Target, large ribosomal subunit protein uL29 from Candidatus Roizmanbacteria: MRKIINEIKKKSITELENETVNLRNELAKLKLESAVNQVKDTNIIMKKRKELAVVLTILGQKKEIEKINNLNETS

Starting binder, a 123-residue nanobody (VHH): QVQLQESGGGLVQAGGSLRLSCTASGRTSSLSSVGWFRQAPGKEREFVATVLVILGATDYADSVKGRFTISRDNAKNTVYLQMNSLKPEDTAVYYCAASYGLGLERPEEADYWGQGTQVTVSS

Folding the sequences together gives this model.
């Protein structure tokens, strides 16, 4: 399963931040389309929420590591 | 409501190269991943390679790593599989697959499949 997660972790903070924006926009679009198509997109929305959660988790981890590294450089 | 069409298969000598193409049509927005699977005679369909549509992250089966490269052209909704240093063991029907989720490493994760294209590698 999780080899692709390791490849996502290699992306920069900037790249991951851009992806969260893209995923949030996709979710908003899917929610609007679901209202028109009713229930057909429910599984898709759940898959996208899981994707966003994974990216946000990795992004948070990378930002914490960067914060720690910046403290070490200052001290 | 997504259609995947493979092309580029054929007969090639061992050590040769082929490039497979997979073109997506229909409502392709929101696809998260595209990939390739293959099925040799008498075997189950196995993972070959996958690429995330937006982030561009890739993953490969160990048996093809270093020889195969997956890439994408989002403007054409097309994903390519460059297959180099082909071996007779690579002989199979190659299927393009697409998913709305991150994981496309097992066949059950695919939301859409192509019809398949035959690759035959002769010794």
């Amino acid at each position: 399963m999780r080899k692709i997660i390791n490849e996502i972790k290699k992306k920069s903070i900037t790249e991951l931040e851009n992806e969260t924006v893209n995923l949030r926009n996709e979710l908003a679009k899917l929610k609007l389309e679901s209202a028109v198509n009713q229930v057909k997109d429910t599984n898709i929305i759940m898959k996208k929420r899981k994707e966003l959660a994974v990216v946000l988790t990795i992004l948070g981890q990378k930002k914490e590591i960067e914060k720690i590294n910046n403290l070490n450089e200052t001290s | 409501q997504v259609q995947l069409q493979e092309s580029g298969g054929g007969l090639v000598q061992a050590g040769g190269s082929l490039r497979l193409s997979c073109t997506a049509s229909g409502r392709t927005s929101s696809l998260s991943s595209v990939g390739w699977f293959r099925q040799a005679p008498g075997k189950e369909r196995e993972f070959v390679a996958t690429v995330l549509v937006i982030l561009g992250a890739t993953d490969y089966a160990d048996s093809v790593k270093g020889r195969f490269t997956i890439s994408r052209d989002n403007a054409k909704n097309t994903v390519y599989l460059q297959m180099n240093s082909l071996k007779p063991e690579d002989t199979a029907v190659y299927y393009c697959a697409a998913s709305y989720g991150l994981g496309l490493e097992r066949p059950e994760e695919a939301d859409y499949w192509g019809q398949g294209t035959q690759v035959t590698v002769s010794s």

The site was mostly helical. It combined a hydrophobic patch around target Ile4 and Ile8 with charged residues including Lys3, Glu19, Glu26, Glu33, Lys47, Lys48 and Glu51. The binder's CDR1 made mainly polar contacts, CDR2 packed on the patch and its surroundings, and CDR3 reached target Ile44, Lys47 and Val54.

All structures and binding effects here came from computer prediction, not from experiments. Residues are numbered sequentially along each chain, not by an antibody scheme. Every edit was to the binder, and each variant was compared with the reference, the best design up to that point.

## Variant 1: Ser29Asn/Leu55Arg

Ser29Asn/Leu55Arg was predicted to weaken binding greatly, and no reliable pose emerged. In CDR1, Ser29 had made no steady contact. In CDR2, Leu55 had packed on target Ile8, Leu16 and Glu19, with a backbone hydrogen bond to Lys11. A long, charged arginine may have suited this partly hydrophobic spot poorly.

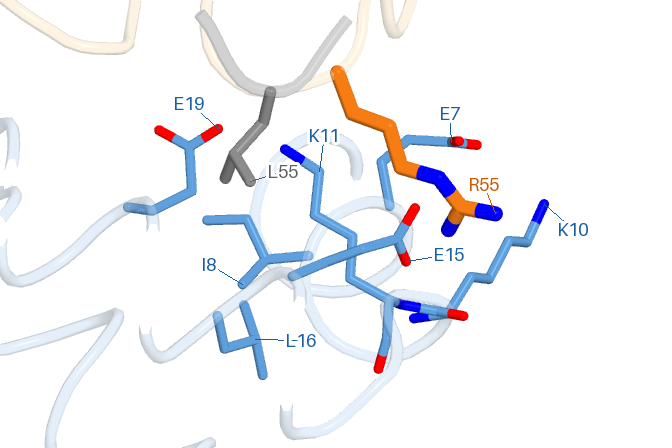
Leu55Arg, with the old side chain in gray, the new in orange and target residues, including Ile8, Lys11, Leu16 and Glu19, in blue. The close-ups each come from a single predicted structure, whose polar contacts are dashed; only those that persist from model to model count as bonds in the text.

## Variant 2: Ile54Val/Asp59Leu

The takeaway for Ile54Val/Asp59Leu was that predicted binding improved. Both positions lay in CDR2. Valine kept isoleucine's packing on target Glu19, while Leu59 touched target Ile4 as well as Lys3, plausibly extending the hydrophobic contact. In the framework, Asp62 lost its salt bridge to target Lys3, but Lys65 no longer sat near that like charge. Both edits entered the reference.

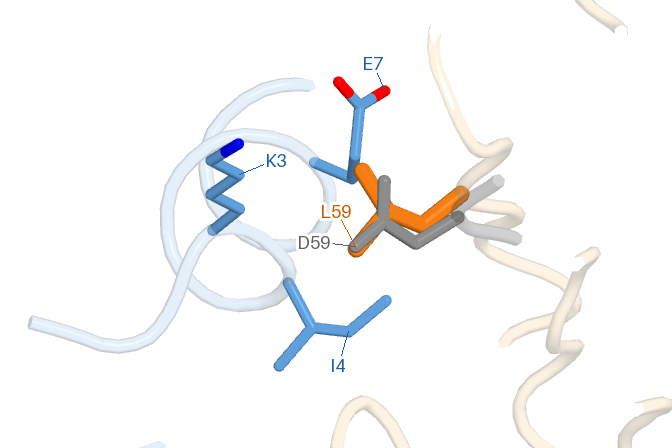
Asp59Leu beside target Lys3, Ile4 and Glu7.

## Variant 3: Val54Tyr/Ala57Lys

For Val54Tyr/Ala57Lys, the prediction was sharply reduced binding, with no dependable placement on the target. These two small CDR2 residues had rested on target Glu19 and Glu7, respectively. Lysine might have paired with Glu7, but either larger side chain could have crowded the loop.

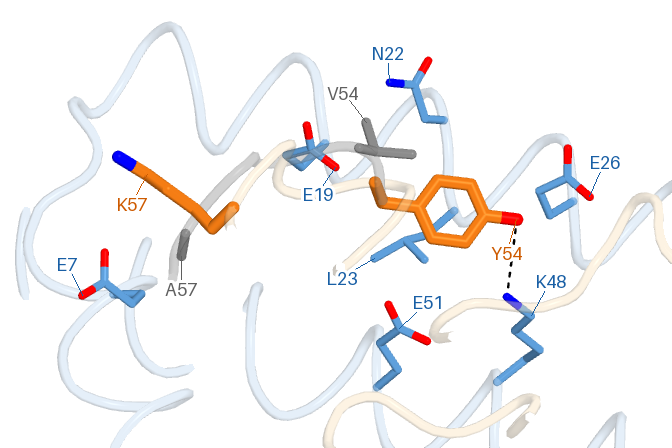
Val54Tyr/Ala57Lys with target Glu7, Glu19, Asn22, Leu23 and Glu26.

## Variant 4: Leu55Phe/Leu102Val

When Leu55Phe/Leu102Val was introduced into the reference, predicted binding declined steeply. Phe55 kept leucine's contacts and added packing on target Lys11. In CDR3, the shorter Val102 retained target Glu51 but no longer reached Ile8 or Val54. Binder Ala57 also left target Glu7, while Tyr100 gained packing on target Lys47. Lost hydrophobic contact at position 102 was a plausible cost, as was added bulk at 55.

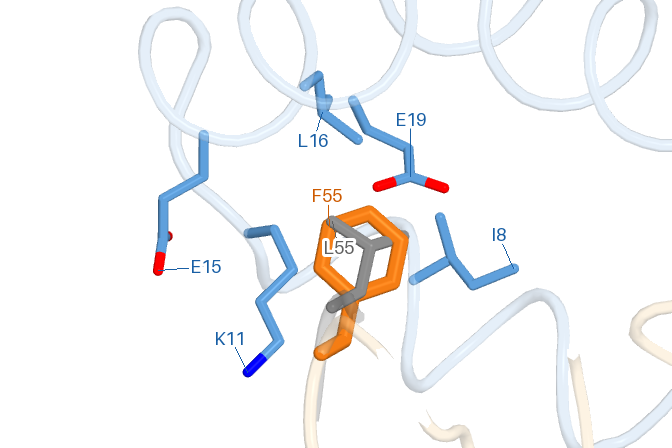
Leu55Phe among target Ile8, Lys11, Glu15, Leu16 and Glu19.

## Variant 5: Ser30Arg/Glu105Tyr

Ser30Arg/Glu105Tyr weakened modelled binding severely and left the pose uncertain. Ser30 in CDR1 had hydrogen-bonded to target Glu26 and, through backbone, to Lys48. Glu105 in CDR3 had bonded to the backbone of target Ile4. Bulkier replacements may have disrupted these polar contacts.

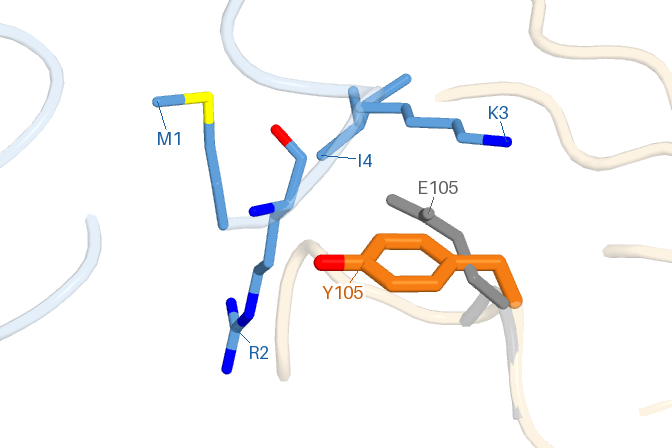
Glu105Tyr laid onto the earlier design's pose, near target Met1, Arg2, Lys3 and Ile4.

## Variant 6: Ser32Gly/Leu52Trp

With Ser32Gly/Leu52Trp, the upshot was that predicted binding deteriorated. Without the serine hydroxyl, CDR1 position 32 lost its hydrogen bonds to target Lys48 and Glu51 and only grazed them. In CDR2, Trp52 kept target Ile8 but traded Ile4 for Val55 and Glu51, hydrogen-bonding to the latter. Binder Leu55 shifted from target Ile8 and Leu16 toward Lys11 and Glu15, and binder Glu105 lost its bond to target Ile4. The new contacts apparently did not repay these losses.

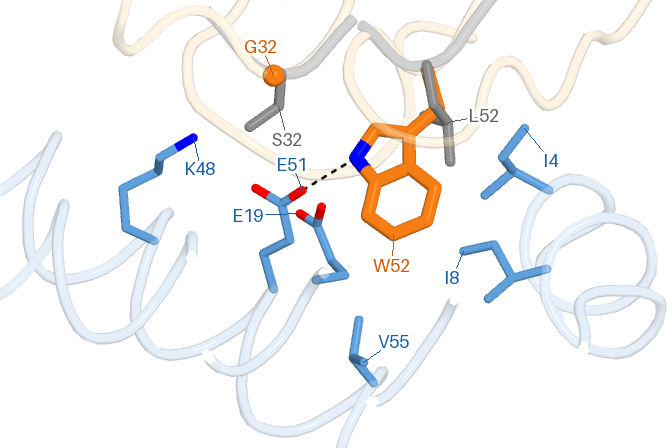
Ser32Gly/Leu52Trp with target Ile4, Ile8, Lys48, Glu51 and Val55.

## Variant 7: Arg27Asn/Ser32Trp

The computed call on Arg27Asn/Ser32Trp was much reduced binding, without a trustworthy pose. In CDR1, Arg27 had formed salt bridges with target Glu33 and Asp41, which neutral asparagine could not replace. Tryptophan was probably also too large to reproduce Ser32's hydrogen bonds to target Lys48 and Glu51.

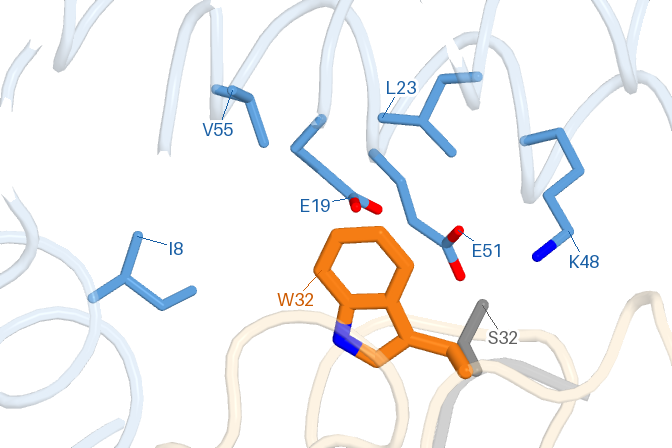
Ser32Trp near target Leu23, Lys48, Glu51 and Val55.

## Variant 8: Ala57Leu/Leu59Ile

Once Ala57Leu/Leu59Ile was added to the reference's CDR2, predicted binding declined. Leu57 reached target Ile4, Ile8 and Lys11 in addition to Glu7, and Ile59 kept the packing on target Lys3 and Ile4. Binder Asp62 regained its salt bridge, but binder Leu52 lost target Ile8. The larger residue at 57 may have displaced its neighbor from the patch.

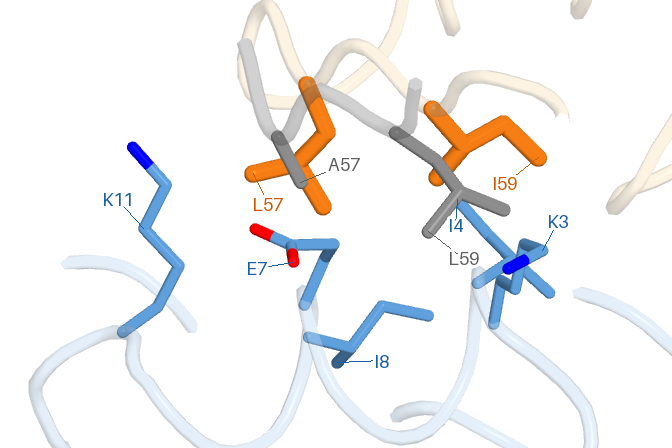
Ala57Leu/Leu59Ile against target Lys3, Ile4, Glu7, Ile8 and Lys11.

## Variant 9: Leu55Val/Tyr100Glu

Leu55Val/Tyr100Glu was predicted to improve binding greatly. Binder Val55 gave up target Leu16 and Glu19, but kept Ile8 and both packed on and backbone-bonded to Lys11. In CDR3, Glu100 preserved tyrosine's packing on target Ile44 and added a salt bridge to Lys47.

CDR1 rearranged too. Arg27 gained packing and a backbone hydrogen bond with target Leu30, and Ser29 took over the bond to target Glu26 from Ser30. Ser30 and Ser32 lost their bonds to target Lys48. A closer CDR2 fit and the new charge pair could both have helped, and both edits were carried forward.

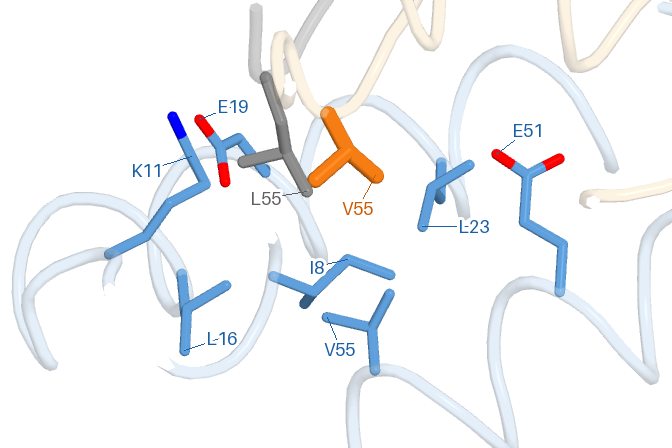
Leu55Val among target Ile8, Lys11, Leu16 and Glu19.

## Variant 10: Leu31Ile/Val54Leu

The takeaway for Leu31Ile/Val54Leu was that modelled binding deteriorated sharply. Ile31 in CDR1 kept the backbone hydrogen bond to target Lys48. Binder Val54 now lay on target Asn22 and Leu23, and leucine extended this to Glu26. Meanwhile, binder Arg27 lost its contacts with target Leu30. These modest changes did not explain so large a drop.

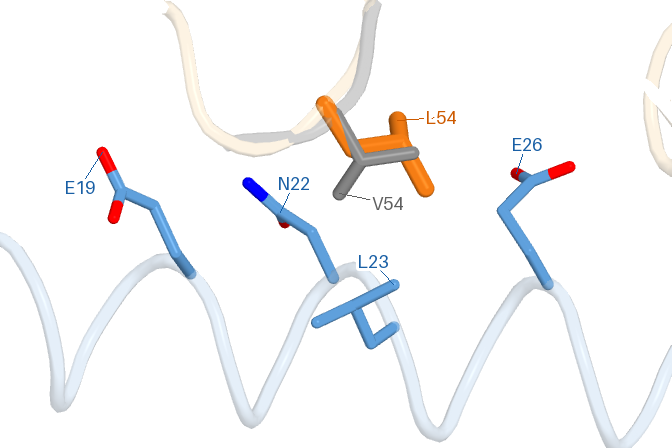
Val54Leu beside target Glu19, Asn22, Leu23 and Glu26.

## Variant 11: Ala57Leu/Glu100Lys

For Ala57Leu/Glu100Lys, the prediction was far weaker binding, with no reliable pose. Lysine put a positive charge where Glu100 had paired with target Lys47, probably turning attraction into repulsion. Leucine also added bulk where Ala57 had rested on target Glu7 and Ile8, so charge alone could not be blamed.

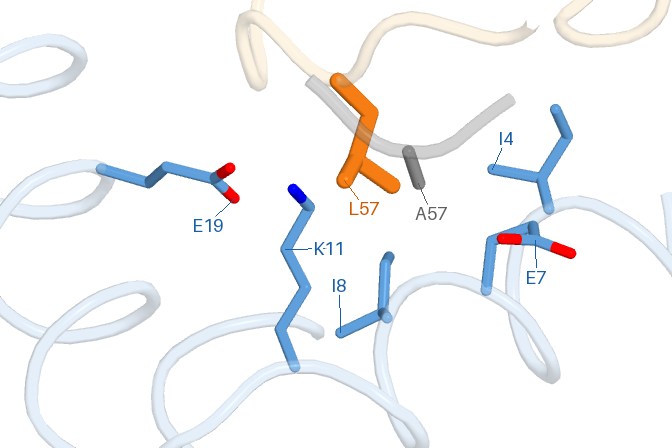
Ala57Leu near target Ile4, Glu7, Ile8 and Lys11.

## Variant 12: Ser30Ala/Val55Leu

When Ser30Ala/Val55Leu was introduced into the reference, predicted binding fell steeply. Ala30 packed on target Ile44 just as serine had. The restored Leu55 kept target Ile8 and the backbone bond to Lys11, but exchanged packing on Lys11 for target Glu19, Leu23 and Val55. Together with variant 9, this suggested that valine fitted better, though the lost serine hydroxyl may also have mattered.

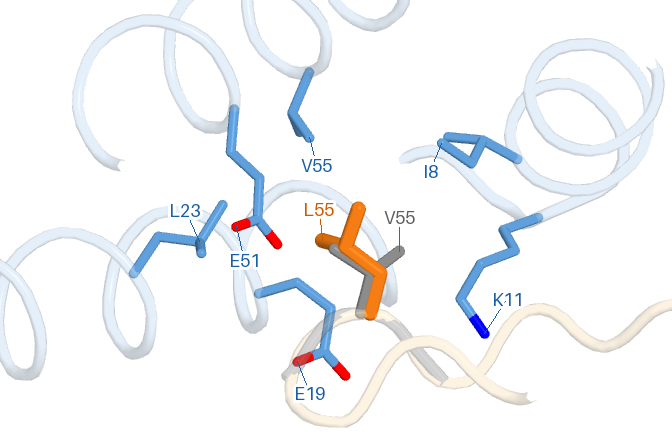
Val55Leu among target Ile8, Lys11, Glu19, Leu23 and Val55.

## Variant 13: Leu52Phe/Gly103Phe

Leu52Phe/Gly103Phe weakened computed binding greatly. Phe52 kept target Ile4 and Ile8. In CDR3, where Gly103 had made no steady contact, phenylalanine packed on target Arg2, Ile4 and Ile5. Binder Glu105 gained a salt bridge to target Arg2, and binder Val54 and Val55 touched target Glu19. However, Arg27 and Ser29 lost their holds on target Leu30 and Glu26, respectively. The extra bulk may have tilted the binder at CDR1's expense.

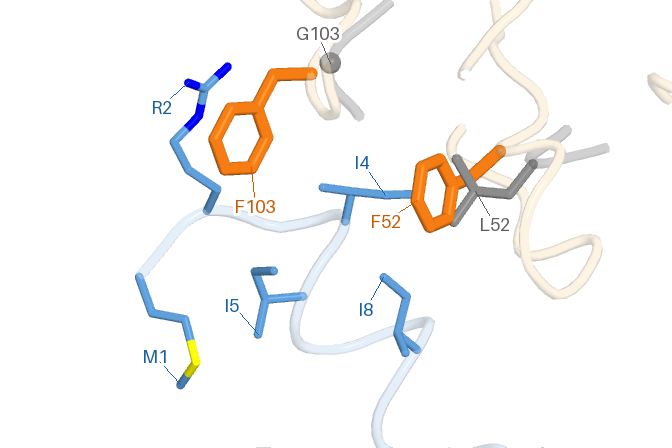
Leu52Phe/Gly103Phe with target Arg2, Ile4, Ile5 and Ile8.

## Variant 14: Ser30Leu/Glu109Arg

With Ser30Leu/Glu109Arg, the upshot was poorer predicted binding. Leucine, like serine, packed on target Ile44, and CDR3 position 109 made no steady contact before or after. Binder Ser29 switched its hydrogen bond from target Glu26 to Glu33, and Arg27 lost target Leu30. The larger side chain at 30 may have nudged CDR1 out of place.

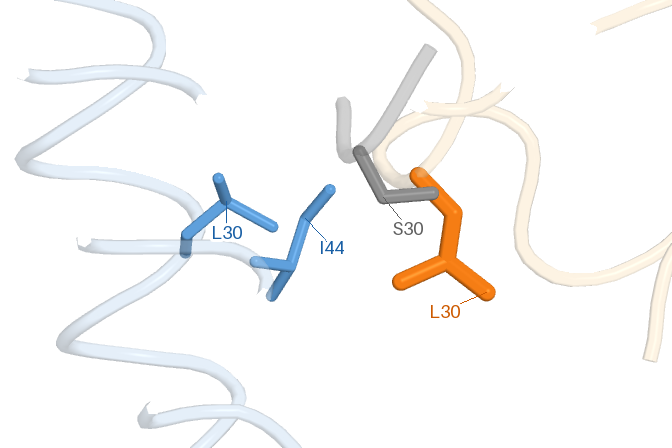
Ser30Leu between target Leu30 and Ile44.

## Variant 15: Leu31Ala/Leu52Ile

The modelled call on Leu31Ala/Leu52Ile was greatly reduced binding, with the pose unresolved. Leu31 had bonded to target Lys48 through backbone, which alanine could also offer, so its side chain may have supported the loop's shape. Isoleucine, branching closer to the backbone, may not have matched Leu52's fit on target Ile4 and Ile8.

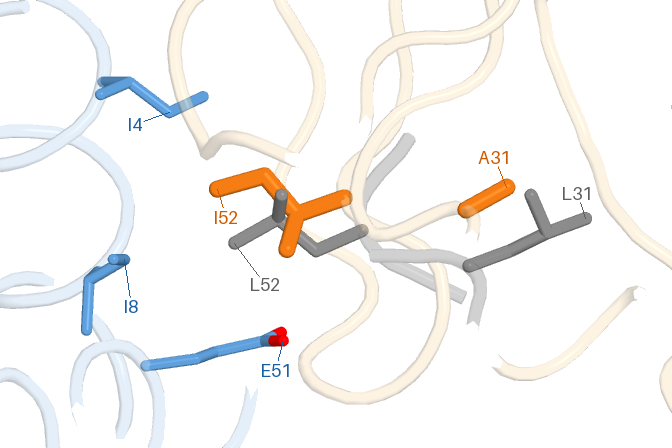
Leu31Ala/Leu52Ile with target Ile4, Ile8 and Glu51.

## Variant 16: Ser29Leu/Leu52Gly

Once Ser29Leu/Leu52Gly was added to the reference, predicted binding dropped sharply and no dependable pose remained. Ser29 had hydrogen-bonded to target Glu26, packed on Leu30 and made a backbone bond to Lys48. Leucine removed its hydroxyl, while glycine at 52 left no side chain to cover target Ile4 and Ile8. Either loss could have been responsible.

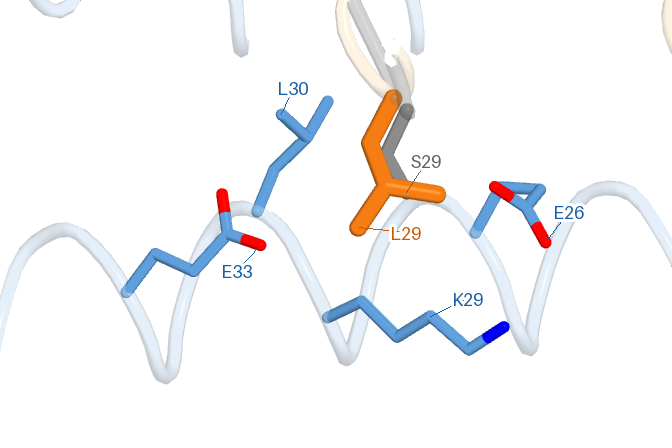
Ser29Leu laid onto the earlier design's pose, near target Glu26, Lys29, Leu30 and Glu33.

## The best design and what the predictions favored

Variant 9 was best overall, carrying Ile54Val/Leu55Val/Asp59Leu/Tyr100Glu. It had a confidently modelled interface and far better predicted binding than the start.

Final sequence: QVQLQESGGGLVQAGGSLRLSCTASGRTSSLSSVGWFRQAPGKEREFVATVLVVVGATLYADSVKGRFTISRDNAKNTVYLQMNSLKPEDTAVYYCAASEGLGLERPEEADYWGQGTQVTVSS

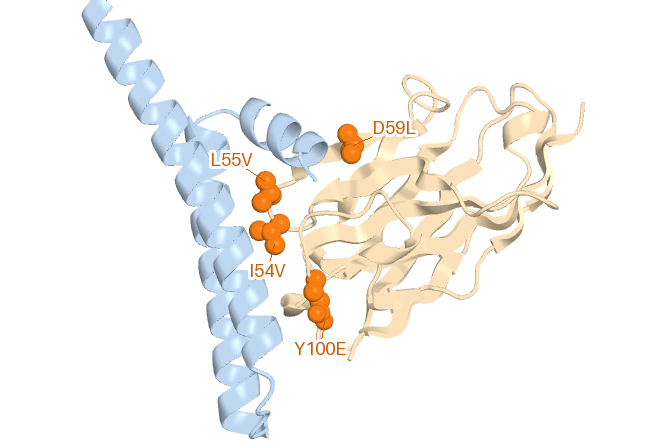
The final complex, with the target in pale blue, the binder in pale orange and side chains that differ from the start as orange spheres.

Because edits came in pairs, preferences at single positions remained inferences. The predictions favored compact aliphatic residues in CDR2: Leu52 on target Ile4 and Ile8, Val54 on Asn22 and Leu23, Val55 on Ile8 and Lys11, Ala57 on Glu7 and Ile8, and Leu59 on Lys3. In CDR3, they favored an acid at 100 facing target Lys47 and a leucine at 102 reaching target Val54, with Glu105 paired to target Lys3. In CDR1, they favored Arg27 against target Glu33 and Leu30, small polar serines at 29 and 32 bonding to target Glu26 and Glu51, and retention of Ser30 and Leu31.

The changes to avoid, by these predictions, were added bulk in CDR2, a positive charge facing target Lys47, and extra packing gained at the cost of CDR1's polar contacts.